A phenylalanine in a loop near the N-terminus marks this site on the molybdopterin synthase sulfur carrier subunit from Rhodopirellula. The binder is a 122-residue nanobody, numbered sequentially along its chain. All structures are modeled, so every effect on binding is a prediction rather than a measurement.

Target: MNEPRSIEVLLFAGASEAADGADRVIVQSHENTTASDLMKQLADQYAALAPLAQRSRLAIDQKYVSPSHVIQPGAEVALIPPVSGG

Starting nanobody: AVQLQASGGGFVQPGGSLRLSCAASGFTSILIYTGWFRQAPGKEREFVSAIIRNGGSTYYADSVKGRFTISRDNSKNTVYLQMNSLRAEDTATYYCAALIVRRDEEYVRWYWGQGTQVTVSS

Folding the sequences together gives this model.
Amino acid sequence: MNEPRSIEVLLFAGASEAADGADRVIVQSHENTTASDLMKQLADQYAALAPLAQRSRLAIDQKYVSPSHVIQPGAEVALIPPVSGG
Amino acid sequence: AVQLQASGGGFVQPGGSLRLSCAASGFTSILIYTGWFRQAPGKEREFVSAIIRNGGSTYYADSVKGRFTISRDNSKNTVYLQMNSLRAEDTATYYCAALIVRRDEEYVRWYWGQGTQVTVSS
Repeated sequence: MNEPRSIEVLLFAGASEAADGADRVIVQSHENTTASDLMKQLADQYAALAPLAQRSRLAIDQKYVSPSHVIQPGAEVALIPPVSGG
Repeated sequence: AVQLQASGGGFVQPGGSLRLSCAASGFTSILIYTGWFRQAPGKEREFVSAIIRNGGSTYYADSVKGRFTISRDNSKNTVYLQMNSLRAEDTATYYCAALIVRRDEEYVRWYWGQGTQVTVSS
């Protein structure tokens, strides 16, 4: 049984700009959410971020993760923008 | 170890100007983003501005557009925030942040500098 949980996602640069200056967003989710689930939930709950999310990756505890990675309680989650410049 | 040194804060009257600096050192990876966030007492930290190393694309919070300008001096690994037309609501501790990413690594790093105080008061 998956209980409701909120997950904070840190934002940088263009994502922060799109989120009206917020340095993070709160994504309404559940226990045992995977990285791919969270990305979908983020895009669904924050329409302004959806186009950028398609070009971005989630990092958890400063590491890129697979889509199936389960997000543990207390994990630090960030939306990492495209790195084409460097 | 990566270090970010934020400086240039101070006391200024409304309408005045300050220039903040964020000097980065101690890394061998590619510095992708350098940005500024601020936090006033009793408020959540908010985004101010950012600049991408490559291409120089810049981003600004709506509350500072037209008043603040971010720029980069690649020869010094330093990012500047020129703050003009300062208002009381700009009073905050300003933090610089950096995002360091390499394509050939599984890791992405984000770092926060120590804050520098900006106080706008008559």

At the start, that phenylalanine, target F12, meets W110 in the binder's CDR3. Binder F47 and Y59 lie against target A13 and E17, and binder R45 forms a salt bridge with target D23. All replacements are in the binder, and each design is built from and compared with the parent, the best design so far.

Design 1 combines Y33→F and W110→L. In CDR1, Y33 rests on target A13, while W110 covers target L10, F12, A59, Q62, A78 and I80 and hydrogen bonds to E76. Relative to the parent, the pair makes the predicted interaction weaker. The binder cannot be placed reliably. Loss of the broad indole surface or of the tyrosine hydroxyl could be responsible.

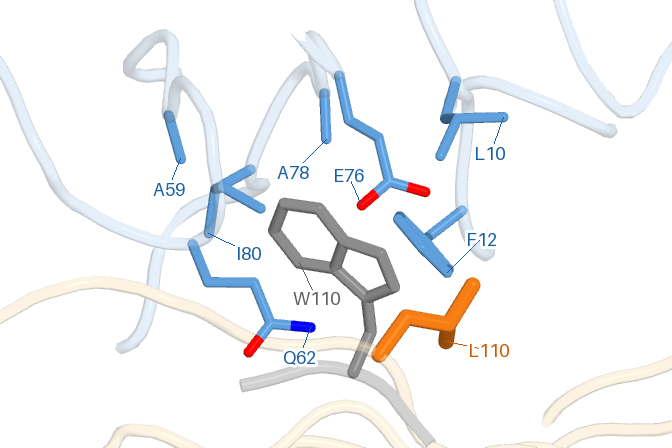
W110→L is overlaid on the parent's pose, with the old side chain gray, the new one orange and target residues, including F12, E76 and I80, blue. Here and below, any dashes link polar atoms that lie close in one sampled model; the description keeps to bonds found in a majority of the models.

Design 2 carries I32→Y, at a CDR1 position with no persistent contact, and Y107→F, at a CDR3 position lying against target K63. In the model, the pair seems binding-neutral and is not kept. Y32 reaches target V83 and hydrogen bonds to the P82 backbone, while F107 makes no lasting contact. CDR3 gains a salt bridge to target R57 but loses backbone hydrogen bonds to Q62 and Y64, so gains and losses may cancel.

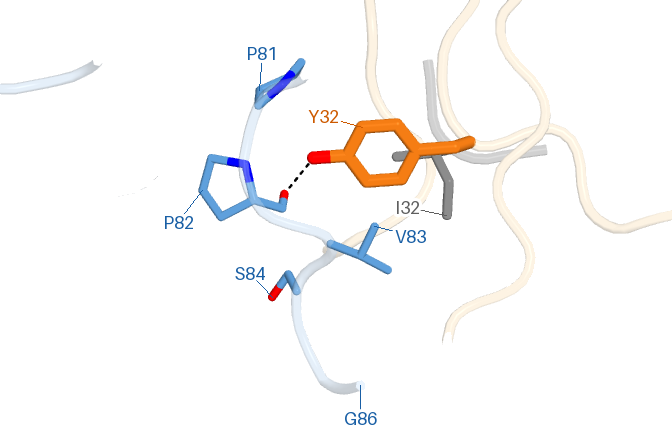
I32→Y is shown beside target P81, P82, V83 and S84.

Design 3 introduces Y33→F, R103→G, Y107→R and V108→L. Y33 touches target A13, R103 grazes target V83, and Y107 meets target K63. V108 sits on target Y64 and I80 and pairs its backbone with that of Q62. After these replacements, the binder is expected to lose affinity. No dependable pose emerges to separate their effects.

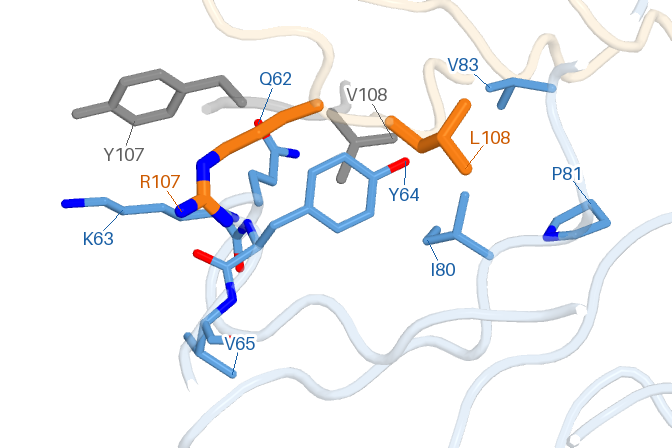
V108→L and Y107→R are overlaid on the parent's pose near target Q62, K63, Y64 and I80.

Design 4 makes the single replacement Y33→L, removing the ring that rests on target A13. This probably leaves the modeled binder holding less tightly. Its placement is uncertain, but the result suggests that a shorter, branched hydrophobic side chain cannot stand in for tyrosine here.

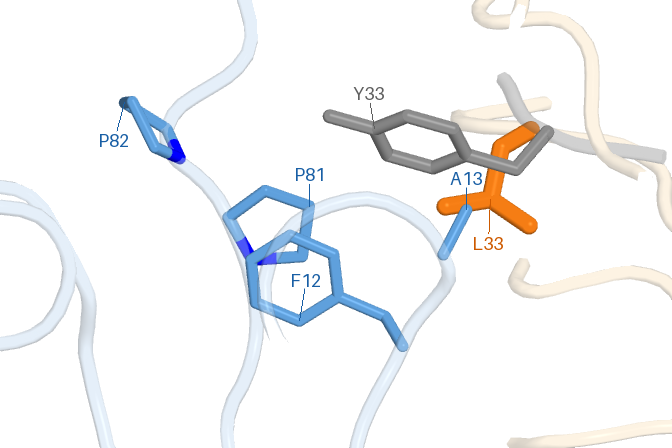
Y33→L is shown with target F12, A13, P81 and P82.

Design 5 pairs I52→Y with W110→I. I52, in CDR2, has no stable contact, whereas W110 spans the target patch around L10, F12 and I80. The replacements make the predicted interaction stronger, and this design becomes the parent. Y52 hydrogen bonds to the backbone of target V83, and I110 retains only target F12. Binder F37 and A97 now also meet F12, and R109 meets target Q62, although E106 loses its backbone bond to target Y64. A smaller residue at 110 may let F12 settle further into the binder, but neither replacement is tested alone.

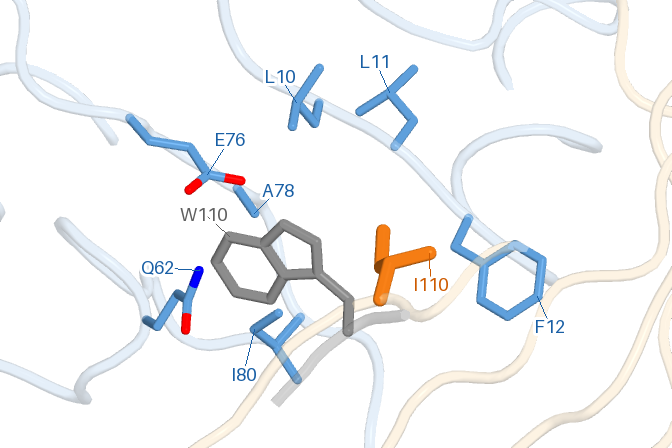
W110→I is shown among target L10, F12, E76 and I80.

Design 6 applies Y33→I and the reversion Y52→I. In the new parent, Y33 contacts target F12, A13 and P81 and hydrogen bonds to the P82 backbone, while Y52 bonds to the target V83 backbone. The pair seems to hurt predicted binding severely, and no clear pose remains. Neither isoleucine side chain can form a hydrogen bond, which may release the target's C-terminal loop.

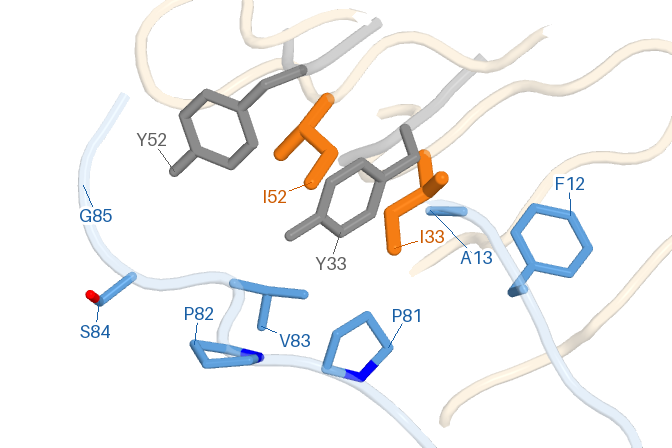
Y33→I and Y52→I are shown near target F12, P82 and V83.

Design 7 contains Y33→R, Y52→F, Y59→F and Y107→D. Y33 and Y52 bond to the target backbone at P82 and V83, Y59 covers target A13, G14 and E17, and Y107 touches target K63. The binder shows a large computed loss in affinity and has no settled orientation. Removing the hydroxyls at 33 and 52 is one plausible cause among several.

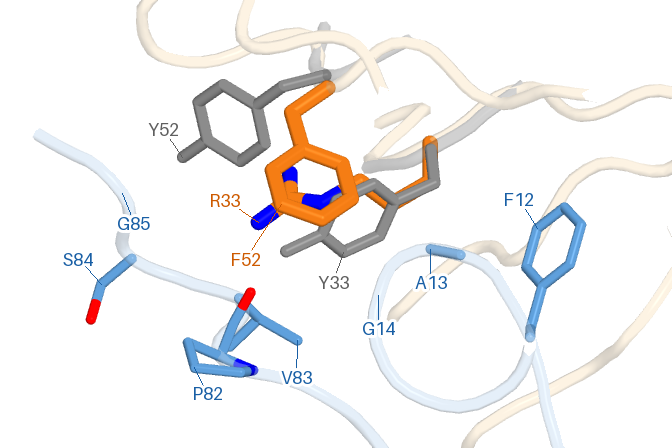
Y33→R and Y52→F are overlaid on the parent's pose near target F12, A13, P82 and V83.

Design 8 brings together Y33→M, G35→V, E105→D and V108→Y. Y33 lies between target F12 and P82, G35 and E105 skim target F12 and Y64 respectively, and V108 rests on target Y64 and I80. The set is predicted to leave the binder attached far less tightly. Its contacts cannot be assigned, though added bulk at 35 and 108 could crowd the interface.

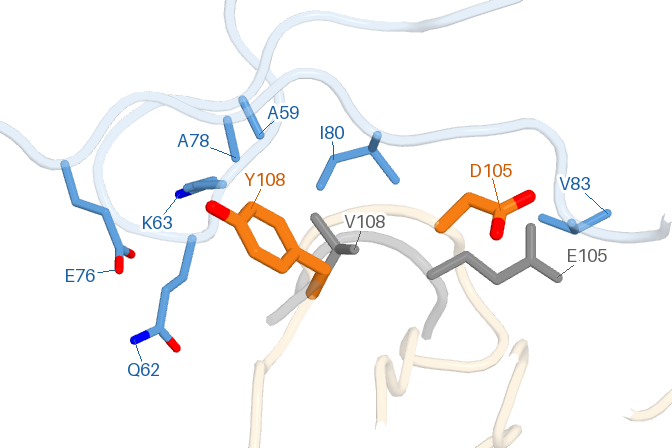
V108→Y and E105→D are shown with target A59, Q62, K63 and I80.

Design 9 uses G35→A, at the edge of target F12, and V108→A, over target Y64 and I80. Relative to the parent, the modeled interaction is much weaker, with no trustworthy pose. Alanine may be too large at 35, too small at 108, or both.

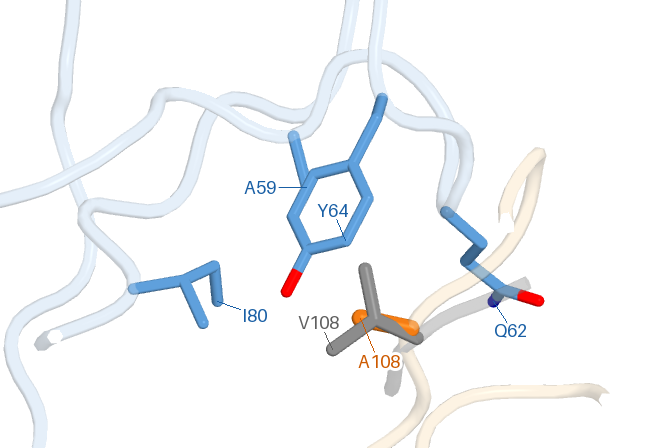
V108→A is shown against target A59, Q62, Y64 and I80.

Design 10 makes I32→Y alone, in a parent where I32 now touches target V83. The replacement seems to help predicted binding and is carried forward. Y32 meets the same valine, so no new partner explains the gain, although the ring may cover it more fully. Design 2 had a different parent and included Y107→F, either of which could account for its different result.

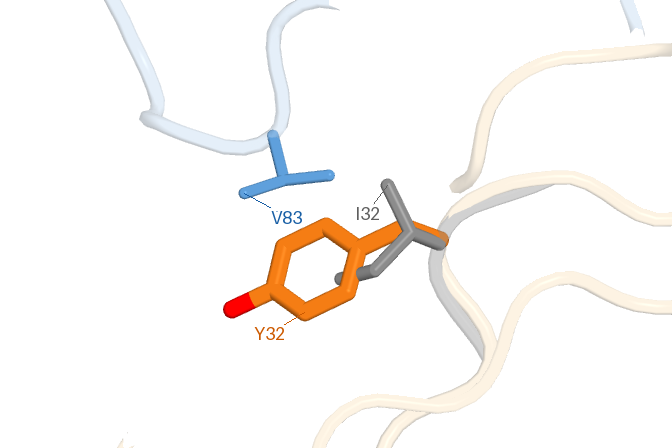
I32→Y is shown next to target V83.

Design 11 combines A50→R, L99→V, V101→Q and R109→Q. A50 sits against target F12 and A13, and L99 against target F12, I80 and P81. V101 brushes target V83, and R109 lies along target Q62. A large loss in affinity is predicted, and the binder adopts a different pose. R50 forms salt bridges with target E8 and E76, V99 keeps only target F12, Q101 grazes target A13, and Q109 disengages. Arginine probably cannot fit the space alanine occupied, and its new charge pairs do not appear to compensate.

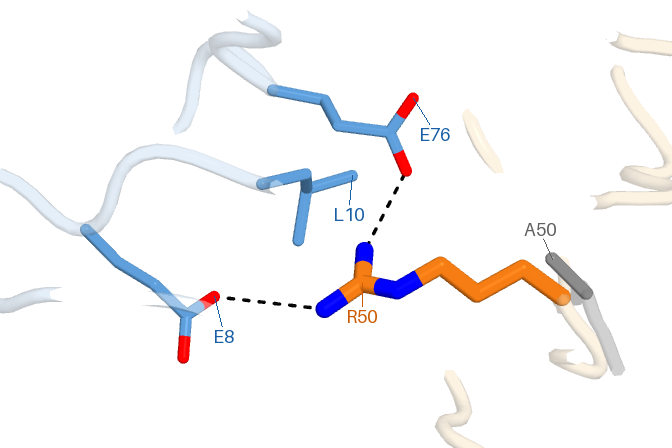
A50→R is shown near target E8, L10 and E76, with the parent overlaid on the new pose.

Design 12 carries T34→V, Y59→K, V108→M and R109→T. T34 lightly touches target F12, Y59 covers target A13, G14 and E17, and V108 and R109 flank target Q62. These replacements probably leave the modeled binder holding far less tightly. No pose is well defined, but losing the flat ring at 59 or the compact valine at 108 could contribute.

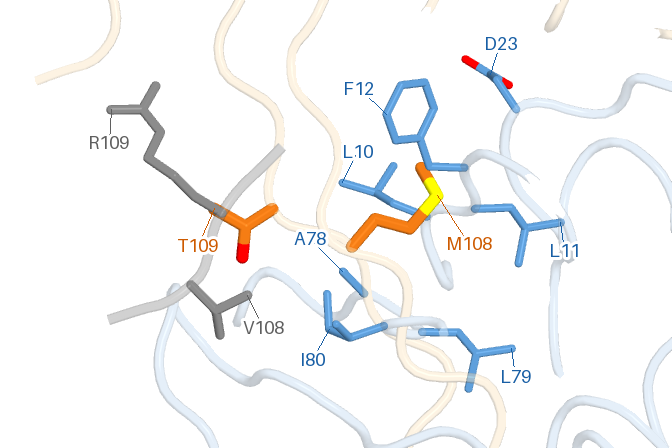
V108→M and R109→T are overlaid on the parent's pose, with target L10, F12, A78 and I80.

Design 13 pairs Y32→F with I110→Q, at residues that contact target V83 and F12 respectively. The pair makes the predicted interaction much weaker, and the binder's position becomes uncertain. A polar amide is likely a poor neighbor for F12, although a role for the Y32 hydroxyl cannot be excluded.

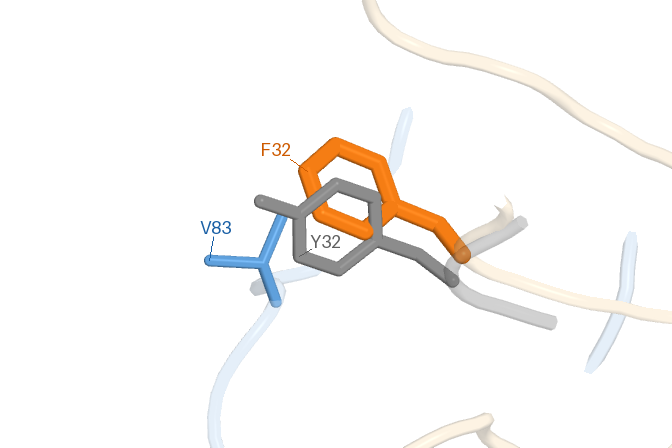
Y32→F is shown next to target V83.

Design 14 introduces Y33→I, E105→T, Y107→E and R109→P. Y33 engages target F12, A13, P81 and P82, E105 skims target Y64, and target Q62 is grazed by Y107 and contacted by R109. The set seems to hurt binding in the model. I33 only brushes target A13 and P81, T105 disengages, P109 scarcely reaches target Q62, and binder F47 and A97 lose target F12. E107 does meet target K63, and Y52 bonds to the target P82 backbone, but looser packing around F12 apparently outweighs these gains.

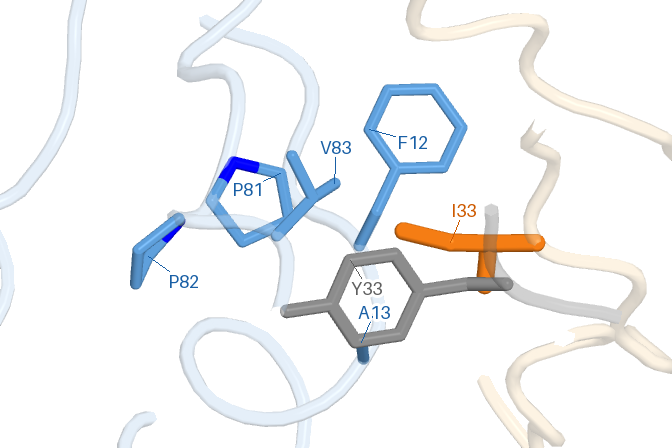
Y33→I is shown among target F12, A13, P81, P82 and V83.

Design 15 applies Y32→A, beside target V83, and Y107→K, at the margin of target Q62. After both, the binder is expected to lose affinity. A32 still touches V83, and K107 skims target Q62 and K63. Binder R53 and R109 gain hydrogen bonds to target S84 and Q62, but binder F47 leaves target F12. Reduced cover over V83 would be consistent with design 10.

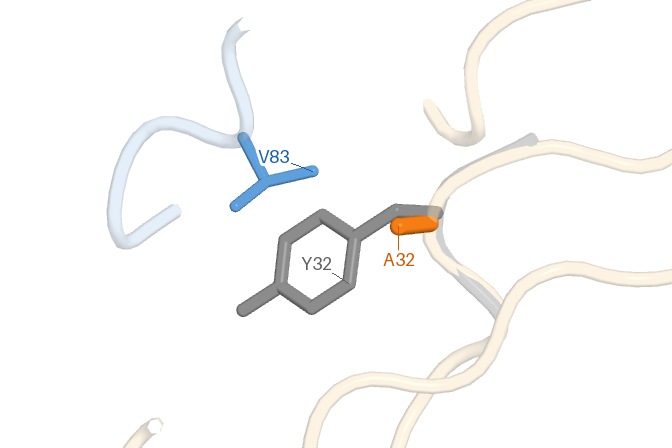
Y32→A is shown next to target V83.

Design 16 contains Y52→H, Y59→R, Y107→F and V108→T. Y52 bonds to the target backbone at V83 and S84, Y59 lies on target A13, G14 and E17, Y107 grazes target Q62, and V108 covers target Y64 and I80. The binder is predicted to hold far less tightly and finds no consistent placement. Histidine's shorter reach or the added polarity at 59 and 108 may be involved.

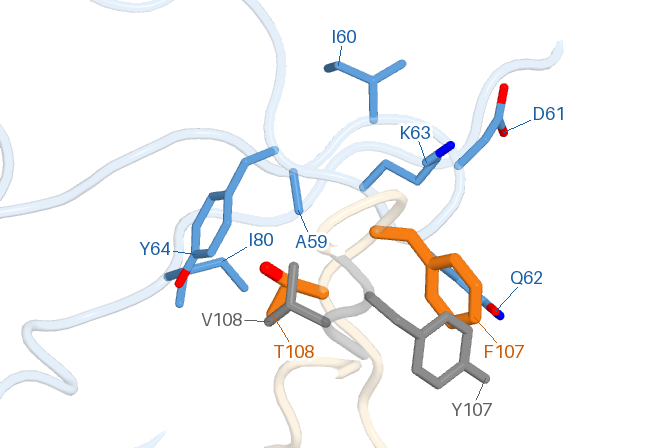
V108→T and Y107→F are overlaid on the parent's pose near target Q62, K63, Y64 and I80.

Design 17 joins Y33→I with E106→G. Y33 bridges target F12 and P82, whereas E106 only skirts target Q62, K63 and Y64. Relative to the parent, the computed interaction is much weaker. Contacts are unresolved, but earlier results at 33 point toward the missing tyrosine.

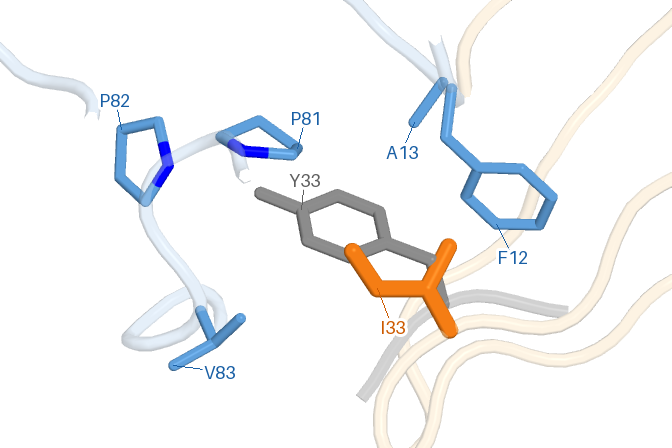
Y33→I is shown with target F12, A13, P81 and P82.

Design 18 combines S29→T, G55→D, V101→I and E106→G. S29 and G55 have no regular contact, V101 brushes target V83, and E106 skirts target Q62 through Y64. The set seems to help predicted binding and becomes the parent. T29 and D55 remain unengaged, I101 and Y52 now press against target V83, and G106 forms a backbone hydrogen bond with target Y64. Isoleucine's extra carbon and glycine's flexibility may improve the fit, though neither is isolated.

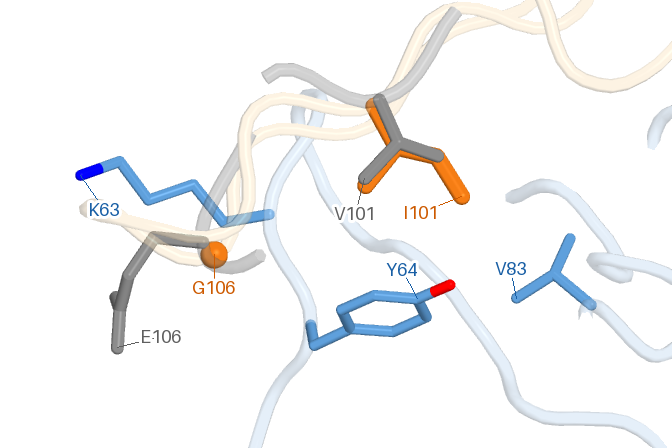
E106→G and V101→I are shown with target K63, Y64 and V83.

Design 19 pairs Y33→I with R109→P. Y33 contacts target F12, A13, P81 and P82, and R109 rests on target Q62. The pair probably leaves the modeled binder holding far less tightly, and no reliable pose results. Besides the loss of tyrosine, proline could distort the backbone beside binder V108.

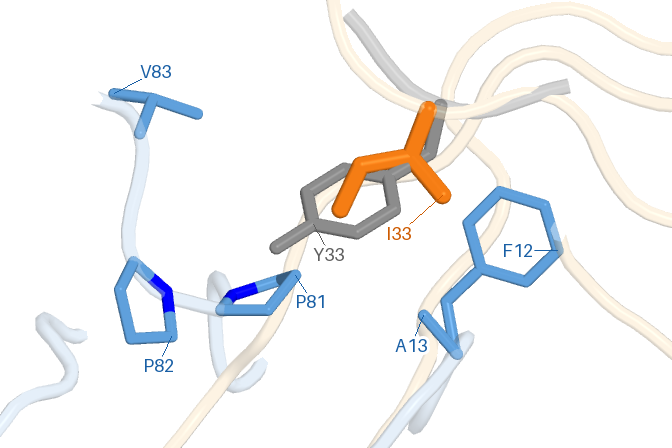
Y33→I is overlaid on the parent's pose near target F12, A13, P81 and P82.

Design 18 is the best overall, carrying S29→T, I32→Y, I52→Y, G55→D, V101→I, E106→G and W110→I. It is predicted to bind far better than the starting nanobody, with moderate confidence in the modeled interface.

Final nanobody: AVQLQASGGGFVQPGGSLRLSCAASGFTTILYYTGWFRQAPGKEREFVSAIYRNDGSTYYADSVKGRFTISRDNSKNTVYLQMNSLRAEDTATYYCAALIIRRDEGYVRIYWGQGTQVTVSS

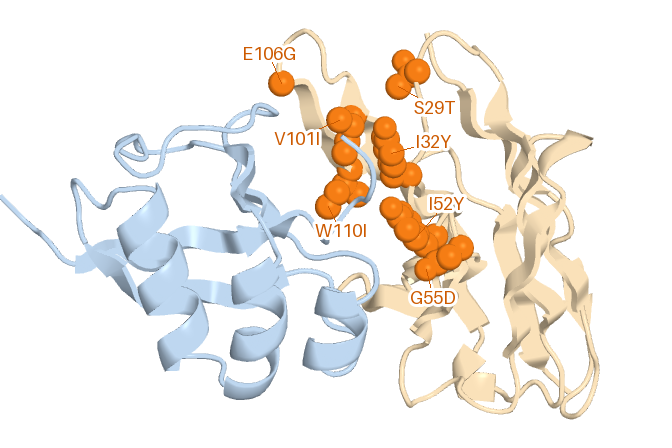
The final complex is shown with the target pale blue, the binder pale orange and side chains that differ from the start as orange spheres.

The predictions favor a binder that surrounds target F12 with nonpolar surface from Y33, F37, F47, A50, A97, L99 and I110. Along the target's C-terminal loop, they favor Y32, Y52 and I101 around target V83, with the tyrosines at 33 and 52 hydrogen bonding to the backbone of target P82 and S84. Binder Y59 supplies a flat ring over target A13, G14 and E17, while a flexible G106 and a compact V108 pair with the backbone of target Y64 and Q62.

The predictions most consistently disfavor replacing Y33, since every design that does so falls below its parent. On the weaker evidence of combined replacements, they also argue against enlarging G35 or A50, exchanging Y52, Y59 or V108, and placing proline at 109 or a polar side chain at 110.